# Substitutions in a minibinder for precorrin-6x reductase

The target is precorrin-6x reductase from Gammaproteobacteria.

Target sequence: MNILILGGTSDARKVVKGLDQKGLLIDNRVIYSVAGLVRIPQLPCEVISGGFSQHGGLETYLKDEQIDLLLDVTHPFAQTMSTSAVRAAKTLGLPCWRFHREAWKAQQGDKWQSFTDMQSLIAAAESYKAVLLTAGQLSQQEIDQFSVYAQHNGQKQVFRTAAPAQATLPDSMQWLKAIGPFNHQDERALLEKHRTDLLISKNSGGAATEAKLIAARELGIEVFMLERPELPEADQIFRDITDCVDAIGTRVNESR

Starting binder: GIEEKLDKFEDKYDYLKKLIKEGKTGEEVREPVYQVLKAAKNFAKEAEKIPEDDDNDDIEEVKDYADRIYFSLKRRYSYFGELYKEVNQ

In silico complex, binder last:
Amino acid sequence: MNILILGGTSDARKVVKGLDQKGLLIDNRVIYSVAGLVRIPQLPCEVISGGFSQHGGLETYLKDEQIDLLLDVTHPFAQTMSTSAVRAAKTLGLPCWRFHREAWKAQQGDKWQSFTDMQSLIAAAESYKAVLLTAGQLSQQEIDQFSVYAQHNGQKQVFRTAAPAQATLPDSMQWLKAIGPFNHQDERALLEKHRTDLLISKNSGGAATEAKLIAARELGIEVFMLERPELPEADQIFRDITDCVDAIGTRVNESR
Amino acid sequence: GIEEKLDKFEDKYDYLKKLIKEGKTGEEVREPVYQVLKAAKNFAKEAEKIPEDDDNDDIEEVKDYADRIYFSLKRRYSYFGELYKEVNQ
């Protein structure tokens, strides 16, 4: 079988390692795709990078390479790629499977409010006095809305990103350039320093950036959580690496 | 580590942006472009050493930043074809 894995996550690398450990890379062609040009992992399979426009698009690539199974192991917020995967697979009549790691779930003592889109989240944030933004890069329109809140309501905003901001930031917004993982004590200190009354996060899951949520719970700080986007339905969805690898093995055996 | 490599990449890119703003083109920017591309690759190599359980959105954000710059320079300075071979050695 010819299998295309849309990767870029640690989970995608774990799937490839699992396939290797089961001997499934010997008699099957597995291609691992990563979007960037500088992120080329060393894997025991074929790796392509730089996206699919250089190949005429995902649908053309799937057809030309005679892909039998498309596995989406992109980040849960990669809506454009995950949507393209389902659409291209449907057009060609081939299965599209998906792996997503578990989302964070609210626990006892959390003051979460969940949102399905950033526009509604920002609208609900108007009445808060001190906001810590940790949901990644924001659009210029989103940044401009916070500028309005600072101007009209005196809202204080801290915008934390790992890379330089893509949008032009107003003078009212404090940019904090920082790369996680962040420990619990530093996250708690940050929230206290700024007198934060609202933490804005996206529901990435995993342990690396969870400390801010733990600190917010302890301090009784409200959290606005951007939930994962709705996606077109994949043919199968996995949350366990072993289950995903075993399902691929079963599919390969059935195709013989 | 990774923060040092990212700082070096940003420094090289800031220098290149300064030259572009001054109107420099062609061979005047060939070496600066090479330095940015090489720094992006060095950053990527360091980022690859991060442990397997790191589903860290911040690391993905900085990788995406480096990727966008690399791809933009490759498109803008496509006539420097040999540089990309040298960077990938």

All structures and changes in binding described here are computed, not measured.

Round 1. E10W+E61L is predicted to bind worse than the starting design, which remains the template. In binder helix 3, Glu61 hydrogen-bonds to target Gln137 and the backbone of Ala162 and Ala163, whereas leucine only rests against Gly136. In helix 1, tryptophan trades Glu10's salt bridge with target Lys177 for contacts along Ala162 to Pro164. The new contacts apparently fail to repay the lost polar ones.

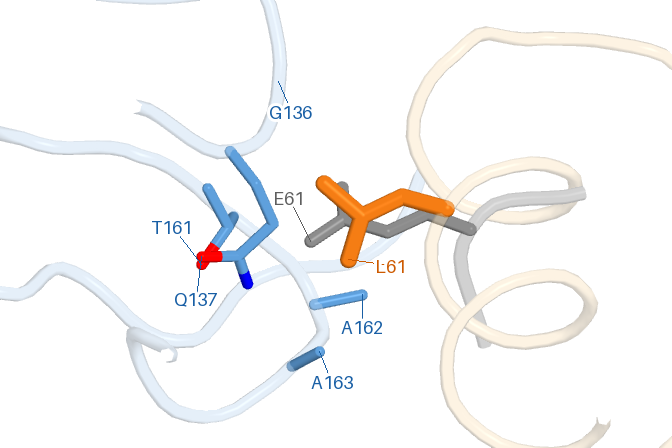
E61L beside target Gln137, Ala162 and Ala163, with the old side chain gray, the new one orange and target residues blue. The close-ups each come from a single predicted structure, whose polar contacts are dashed; only those that persist from model to model count as bonds in the text.

Round 2. A40L+R68Y+F71K leaves predicted affinity about level, and the template stays. Binder Arg68 and Phe71 give up their packing against target Gln166 and Leu37, respectively, while Leu40 in helix 2 only grazes the target. Those helix 3 contacts seem dispensable.

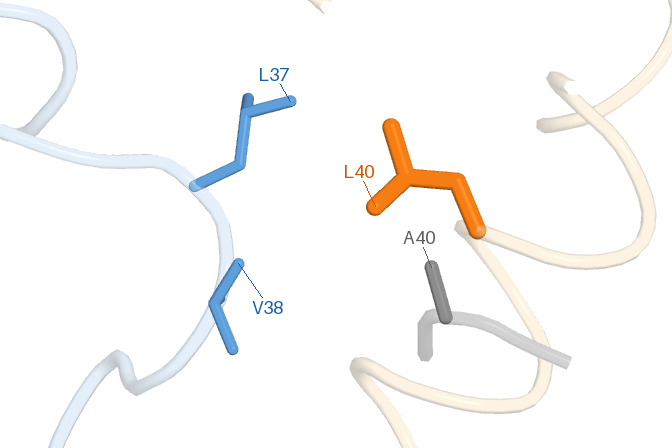
A40L near target Leu37 and Val38.

Round 3. N56H+Y65I+D67L brings a large predicted loss and is dropped. In the template, Asn56 hydrogen-bonds to the target backbone at Gly180, Asp67 does so at Leu37 and Val38, and Tyr65 lies against target Ala163 and Pro164. The variant cannot be placed reliably, so its contacts are unknown, although a leucine side chain could not supply Asp67's hydrogen bonds.

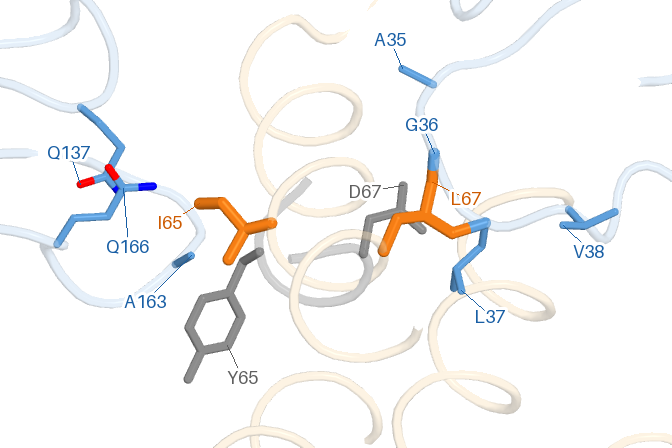
D67L and Y65I with target Leu37, Val38 and Ala163.

Round 4. E48Y+Y65D is strongly disfavored by the calculation. Binder Glu48, in helix 2, has little contact to lose, which casts suspicion on replacing the Tyr65 ring with a small charged group beside nonpolar target Ala163 and Pro164. With no dependable model of the new complex, that remains a guess.

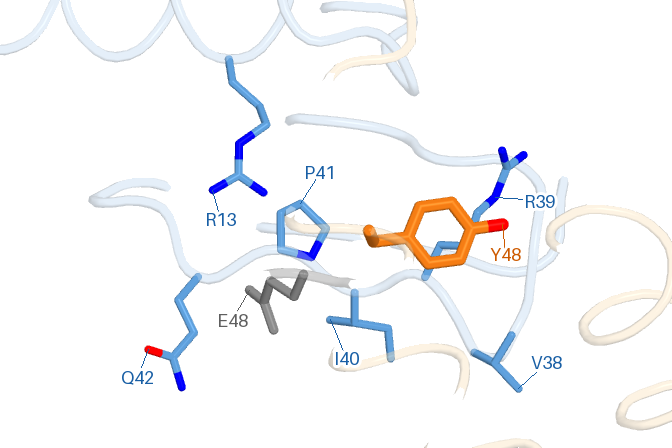
E48Y laid onto the template's pose, near target Arg13, Ile40 and Pro41.

Round 5. D53Y+E60L gives a predicted gain and becomes the template. Binder Glu60 loses its salt bridge to target Arg39, and both new side chains merely brush the target. Elsewhere, binder Glu52 gains a salt bridge to target Lys14, and binder Glu48 settles against Arg39. The benefit may be indirect, since contacts at the substituted positions do not explain it.

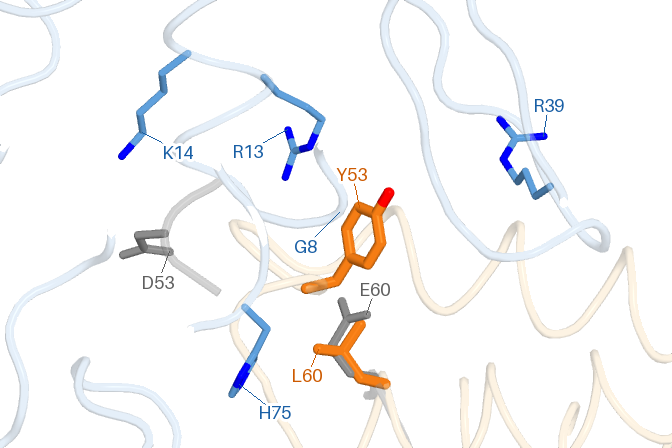
E60L and D53Y among target Arg13, Lys14, Arg39 and His75.

Round 6. With E52S+D54N, predicted affinity falls. Both positions lie in the binder loop before helix 3, where Glu52 pairs with target Lys14 and Asp54 with target Arg13. The neutral replacements lose these salt bridges, along with Asp54's hydrogen bond to the backbone of target Ser10. This basic patch appears to prefer acidic partners.

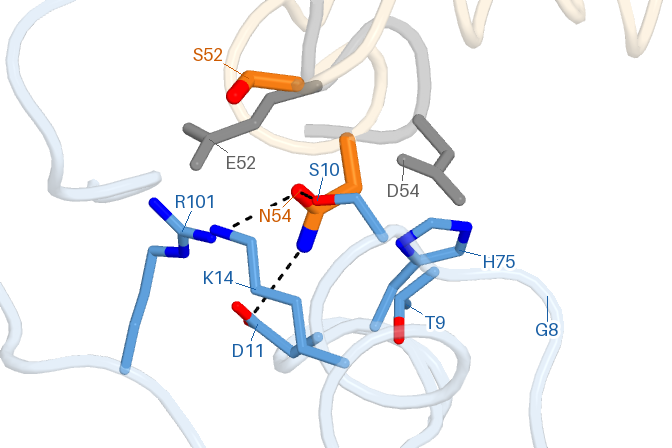
D54N and E52S beside target Thr9, Ser10 and Lys14.

Round 7. K41V+D55V+D67L is a far poorer predicted binder than the template. Binder Lys41 and Asp67 lose their hydrogen bonds to the target backbone around Val38, though Leu67 still touches that residue. In the binder loop, valine forfeits Asp55's bonds to target Ser10 and its salt bridge with Arg101. Each substitution removes polar bonding, so none can take the blame alone.

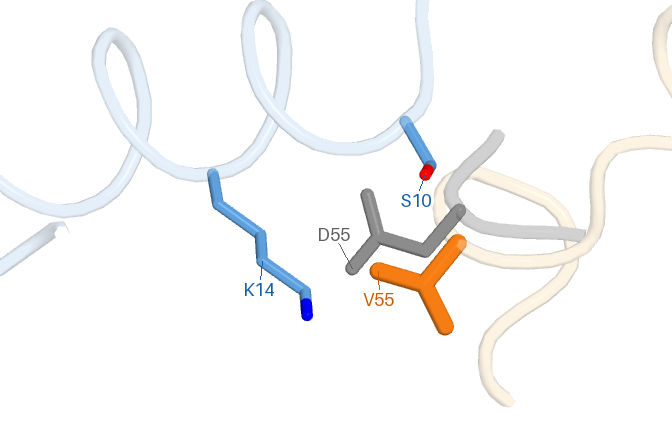
D55V near target Ser10 and Lys14, with the old binder laid onto the new pose.

Round 8. D54E+K63F is favored by the calculation and carried forward. Binder Lys63 had no lasting contact, but phenylalanine lies against target Val38 and Arg39, plausibly covering their nonpolar carbons. The longer acid at binder position 54 keeps the salt bridge with target Arg13 and adds packing there, while losing the hydrogen bond to Ser10. Either change could account for the gain.

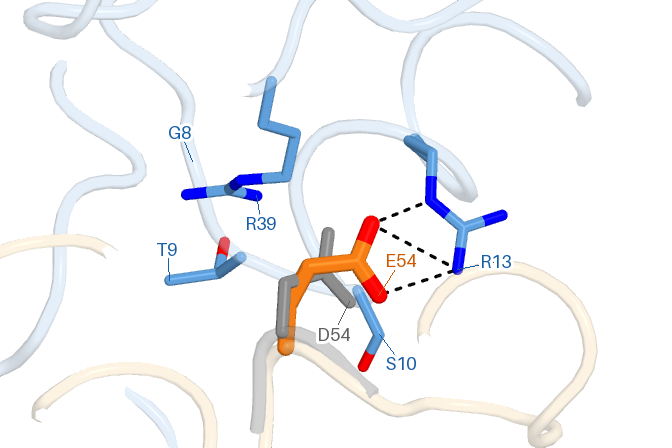
D54E with target Gly8, Thr9, Ser10 and Arg13.

Round 9. F43A+I59M+L60R is predicted to bind better, making it the new template. Binder Met59 packs against target Ile179, which isoleucine hardly reached, and binder Val62 regains contact with Ala163 and Ile179. The binder's Arg60 leans on target His75 despite the nearby positive charge of Lys202, while its Ala43 makes no steady contact. Better hydrophobic cover of Ile179 is one reasonable explanation.

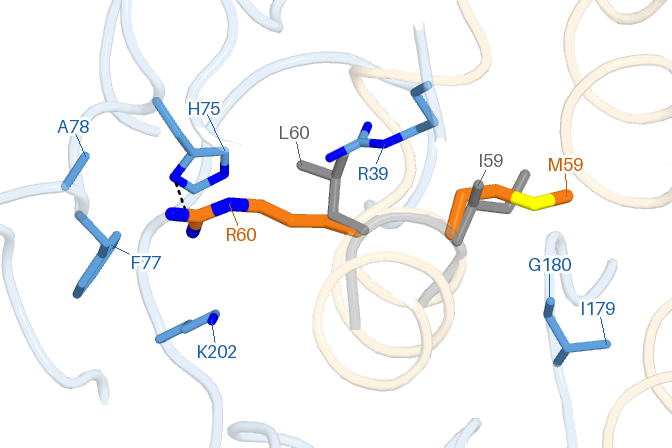
L60R and I59M near target His75, Ile179 and Lys202.

Round 10. For A40W+E54Y, predicted affinity falls sharply. Binder Tyr54 hydrogen-bonds to target Arg13 but cannot form a salt bridge, and binder Glu52 loses its own bridge to Lys14. In helix 2, Trp40 bonds to the backbone of target Val38 while binder Lys41 lets go of it. Lost charge pairing would fit round 6, though the bulky tryptophan may contribute.

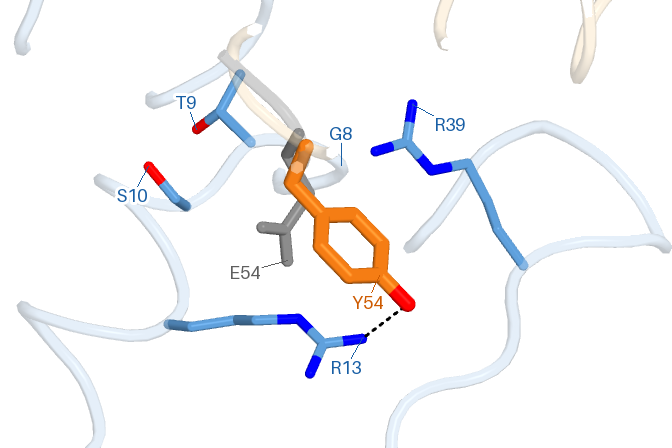
E54Y beside target Ser10, Arg13 and Arg39.

Round 11. E10V+D67N results in a predicted loss. Binder Asn67 preserves aspartate's hydrogen bonds to the backbone of target Leu37 and Val38. Binder Val10 still touches target Pro164 but cannot pair with Lys177, and hydrogen bonds to target Gly180 and His75 disappear elsewhere. The missing salt bridge is a likely cause, although the charge at position 67 could also matter.

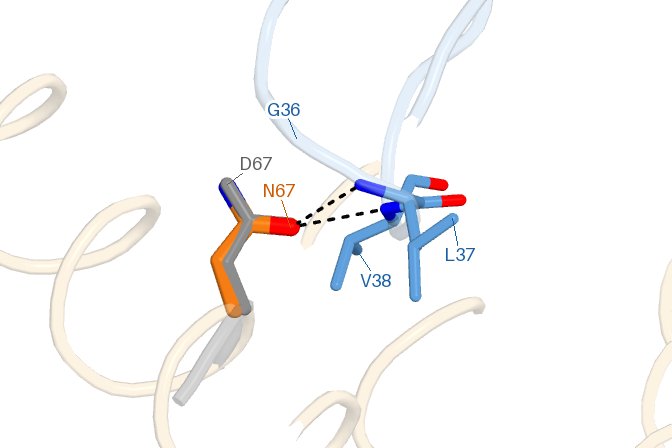
D67N against target Gly36, Leu37 and Val38.

Round 12. R60S+K74M makes little difference to predicted binding and is not kept. Serine gives up binder Arg60's packing on target His75 but also removes a positive charge near Lys202, so the effects may cancel. Binder position 74 only skims target Leu37 with either side chain.

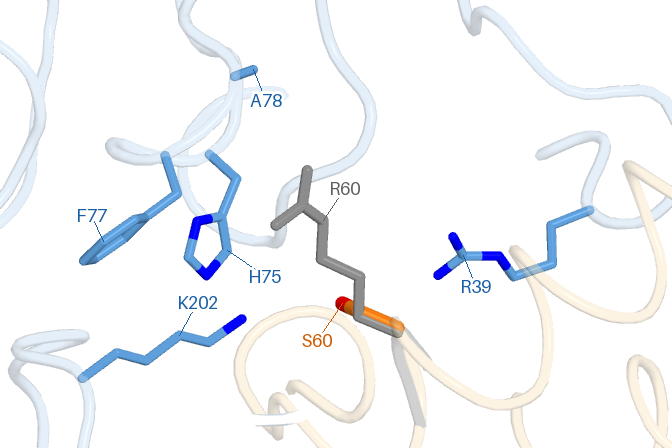
R60S near target Arg39, His75 and Lys202.

Round 13. R68Y+K74Y is predicted to bind about as well as the template, which stays. Neither tyrosine finds a steady partner. As in round 2, binder Arg68 leaves target Gln166 at no evident cost, suggesting that this contact is peripheral.

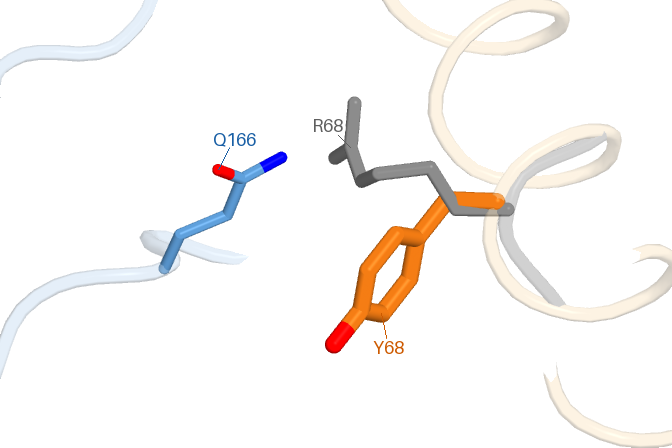
R68Y beside target Gln166.

Round 14. E61S+V62N+R68Y produces a large predicted loss, and the binder shifts on the target. Serine loses all of binder Glu61's bonds to target Gln137, Ala162 and Ala163, probably because it is too short. Polar Asn62 scarcely reaches the nonpolar patch that valine covered around target Ile179. Since R68Y was tolerated in rounds 2 and 13, the other two substitutions are the likelier causes.

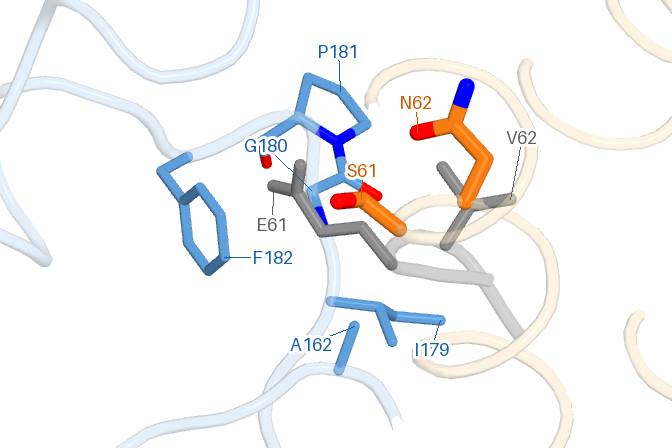
E61S and V62N near target Ala162 and Ile179, with the old binder laid onto the new pose.

Round 15. D58V+R60Y is predicted to bind far worse. Binder Val58 keeps aspartate's packing and adds target Phe182, but loses the hydrogen bond to the backbone of Gly180. Binder Asn56 and Glu61 also lose bonds to the target backbone. Because Tyr60 still rests on target His75, the damage seems to center on position 58, though the pair was not separated.

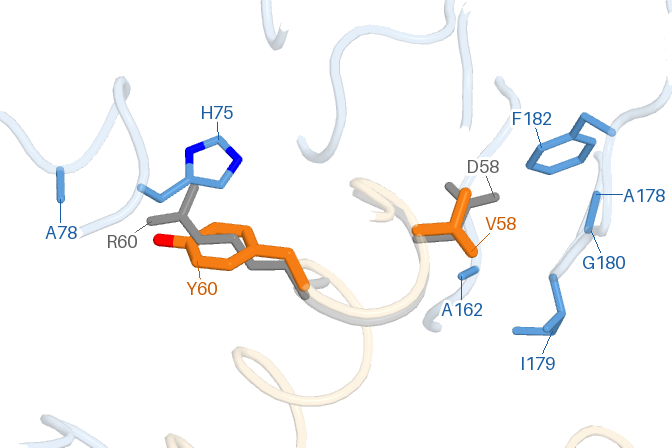
D58V and R60Y among target His75, Ile179, Gly180 and Phe182.

Round 16. E10V+F63Y is disfavored by the calculation, so the template stands. Binder Tyr63 meets target Val38 and Arg39 as phenylalanine did, while binder Val62 slips away from Ala163 and Ile179. Valine at binder position 10 again removes the salt bridge with target Lys177. Together with round 11, this suggests that the bridge matters.

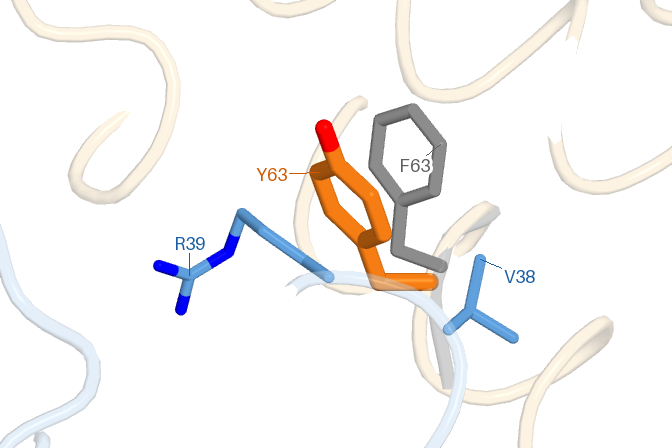
F63Y against target Val38 and Arg39.

The best design is the template from round 9, a far better predicted binder than the start. It carries F43A+D53Y+D54E+I59M+E60R+K63F.

Final binder: GIEEKLDKFEDKYDYLKKLIKEGKTGEEVREPVYQVLKAAKNAAKEAEKIPEYEDNDDMREVFDYADRIYFSLKRRYSYFGELYKEVNQ

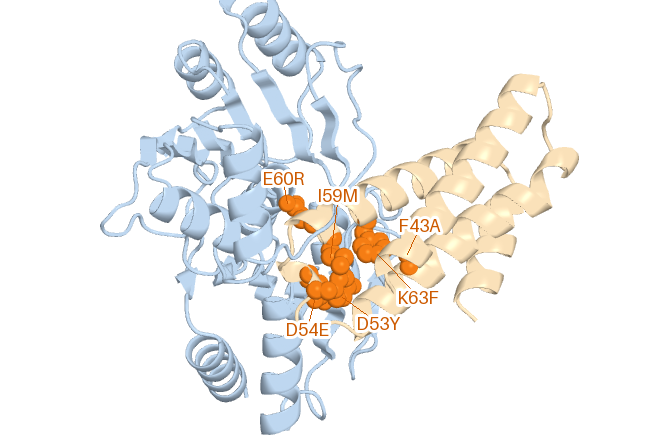
The final complex, with the target pale blue, the binder pale orange and side chains that differ from the start as orange spheres.

The predictions favor acidic side chains facing the target's basic residues: binder Glu52, Glu54, Asp55 and Glu10 pair with target Lys14, Arg13, Arg101 and Lys177, respectively. They also favor polar groups that bond to exposed target backbone, with binder Asn56 and Asp58 at Gly180, Glu61 at Ala162 and Ala163, and Lys41 and Asp67 around Val38. Binder Asp57 bonds to target His75 and Ser204 but was never varied.

Around these anchors, the favored designs place hydrophobic Met59 and Val62 on target Ile179, aromatic Phe63 on target Val38 and Arg39, and Tyr65 on target Ala163 and Pro164. Binder positions 60, 68, 71 and 74 look more tolerant, though every assignment is an inference from grouped substitutions. The calculations argue against neutralizing the salt-bridging acids, swapping backbone-binding groups for hydrophobic ones, or putting small polar side chains at binder positions 62 and 65.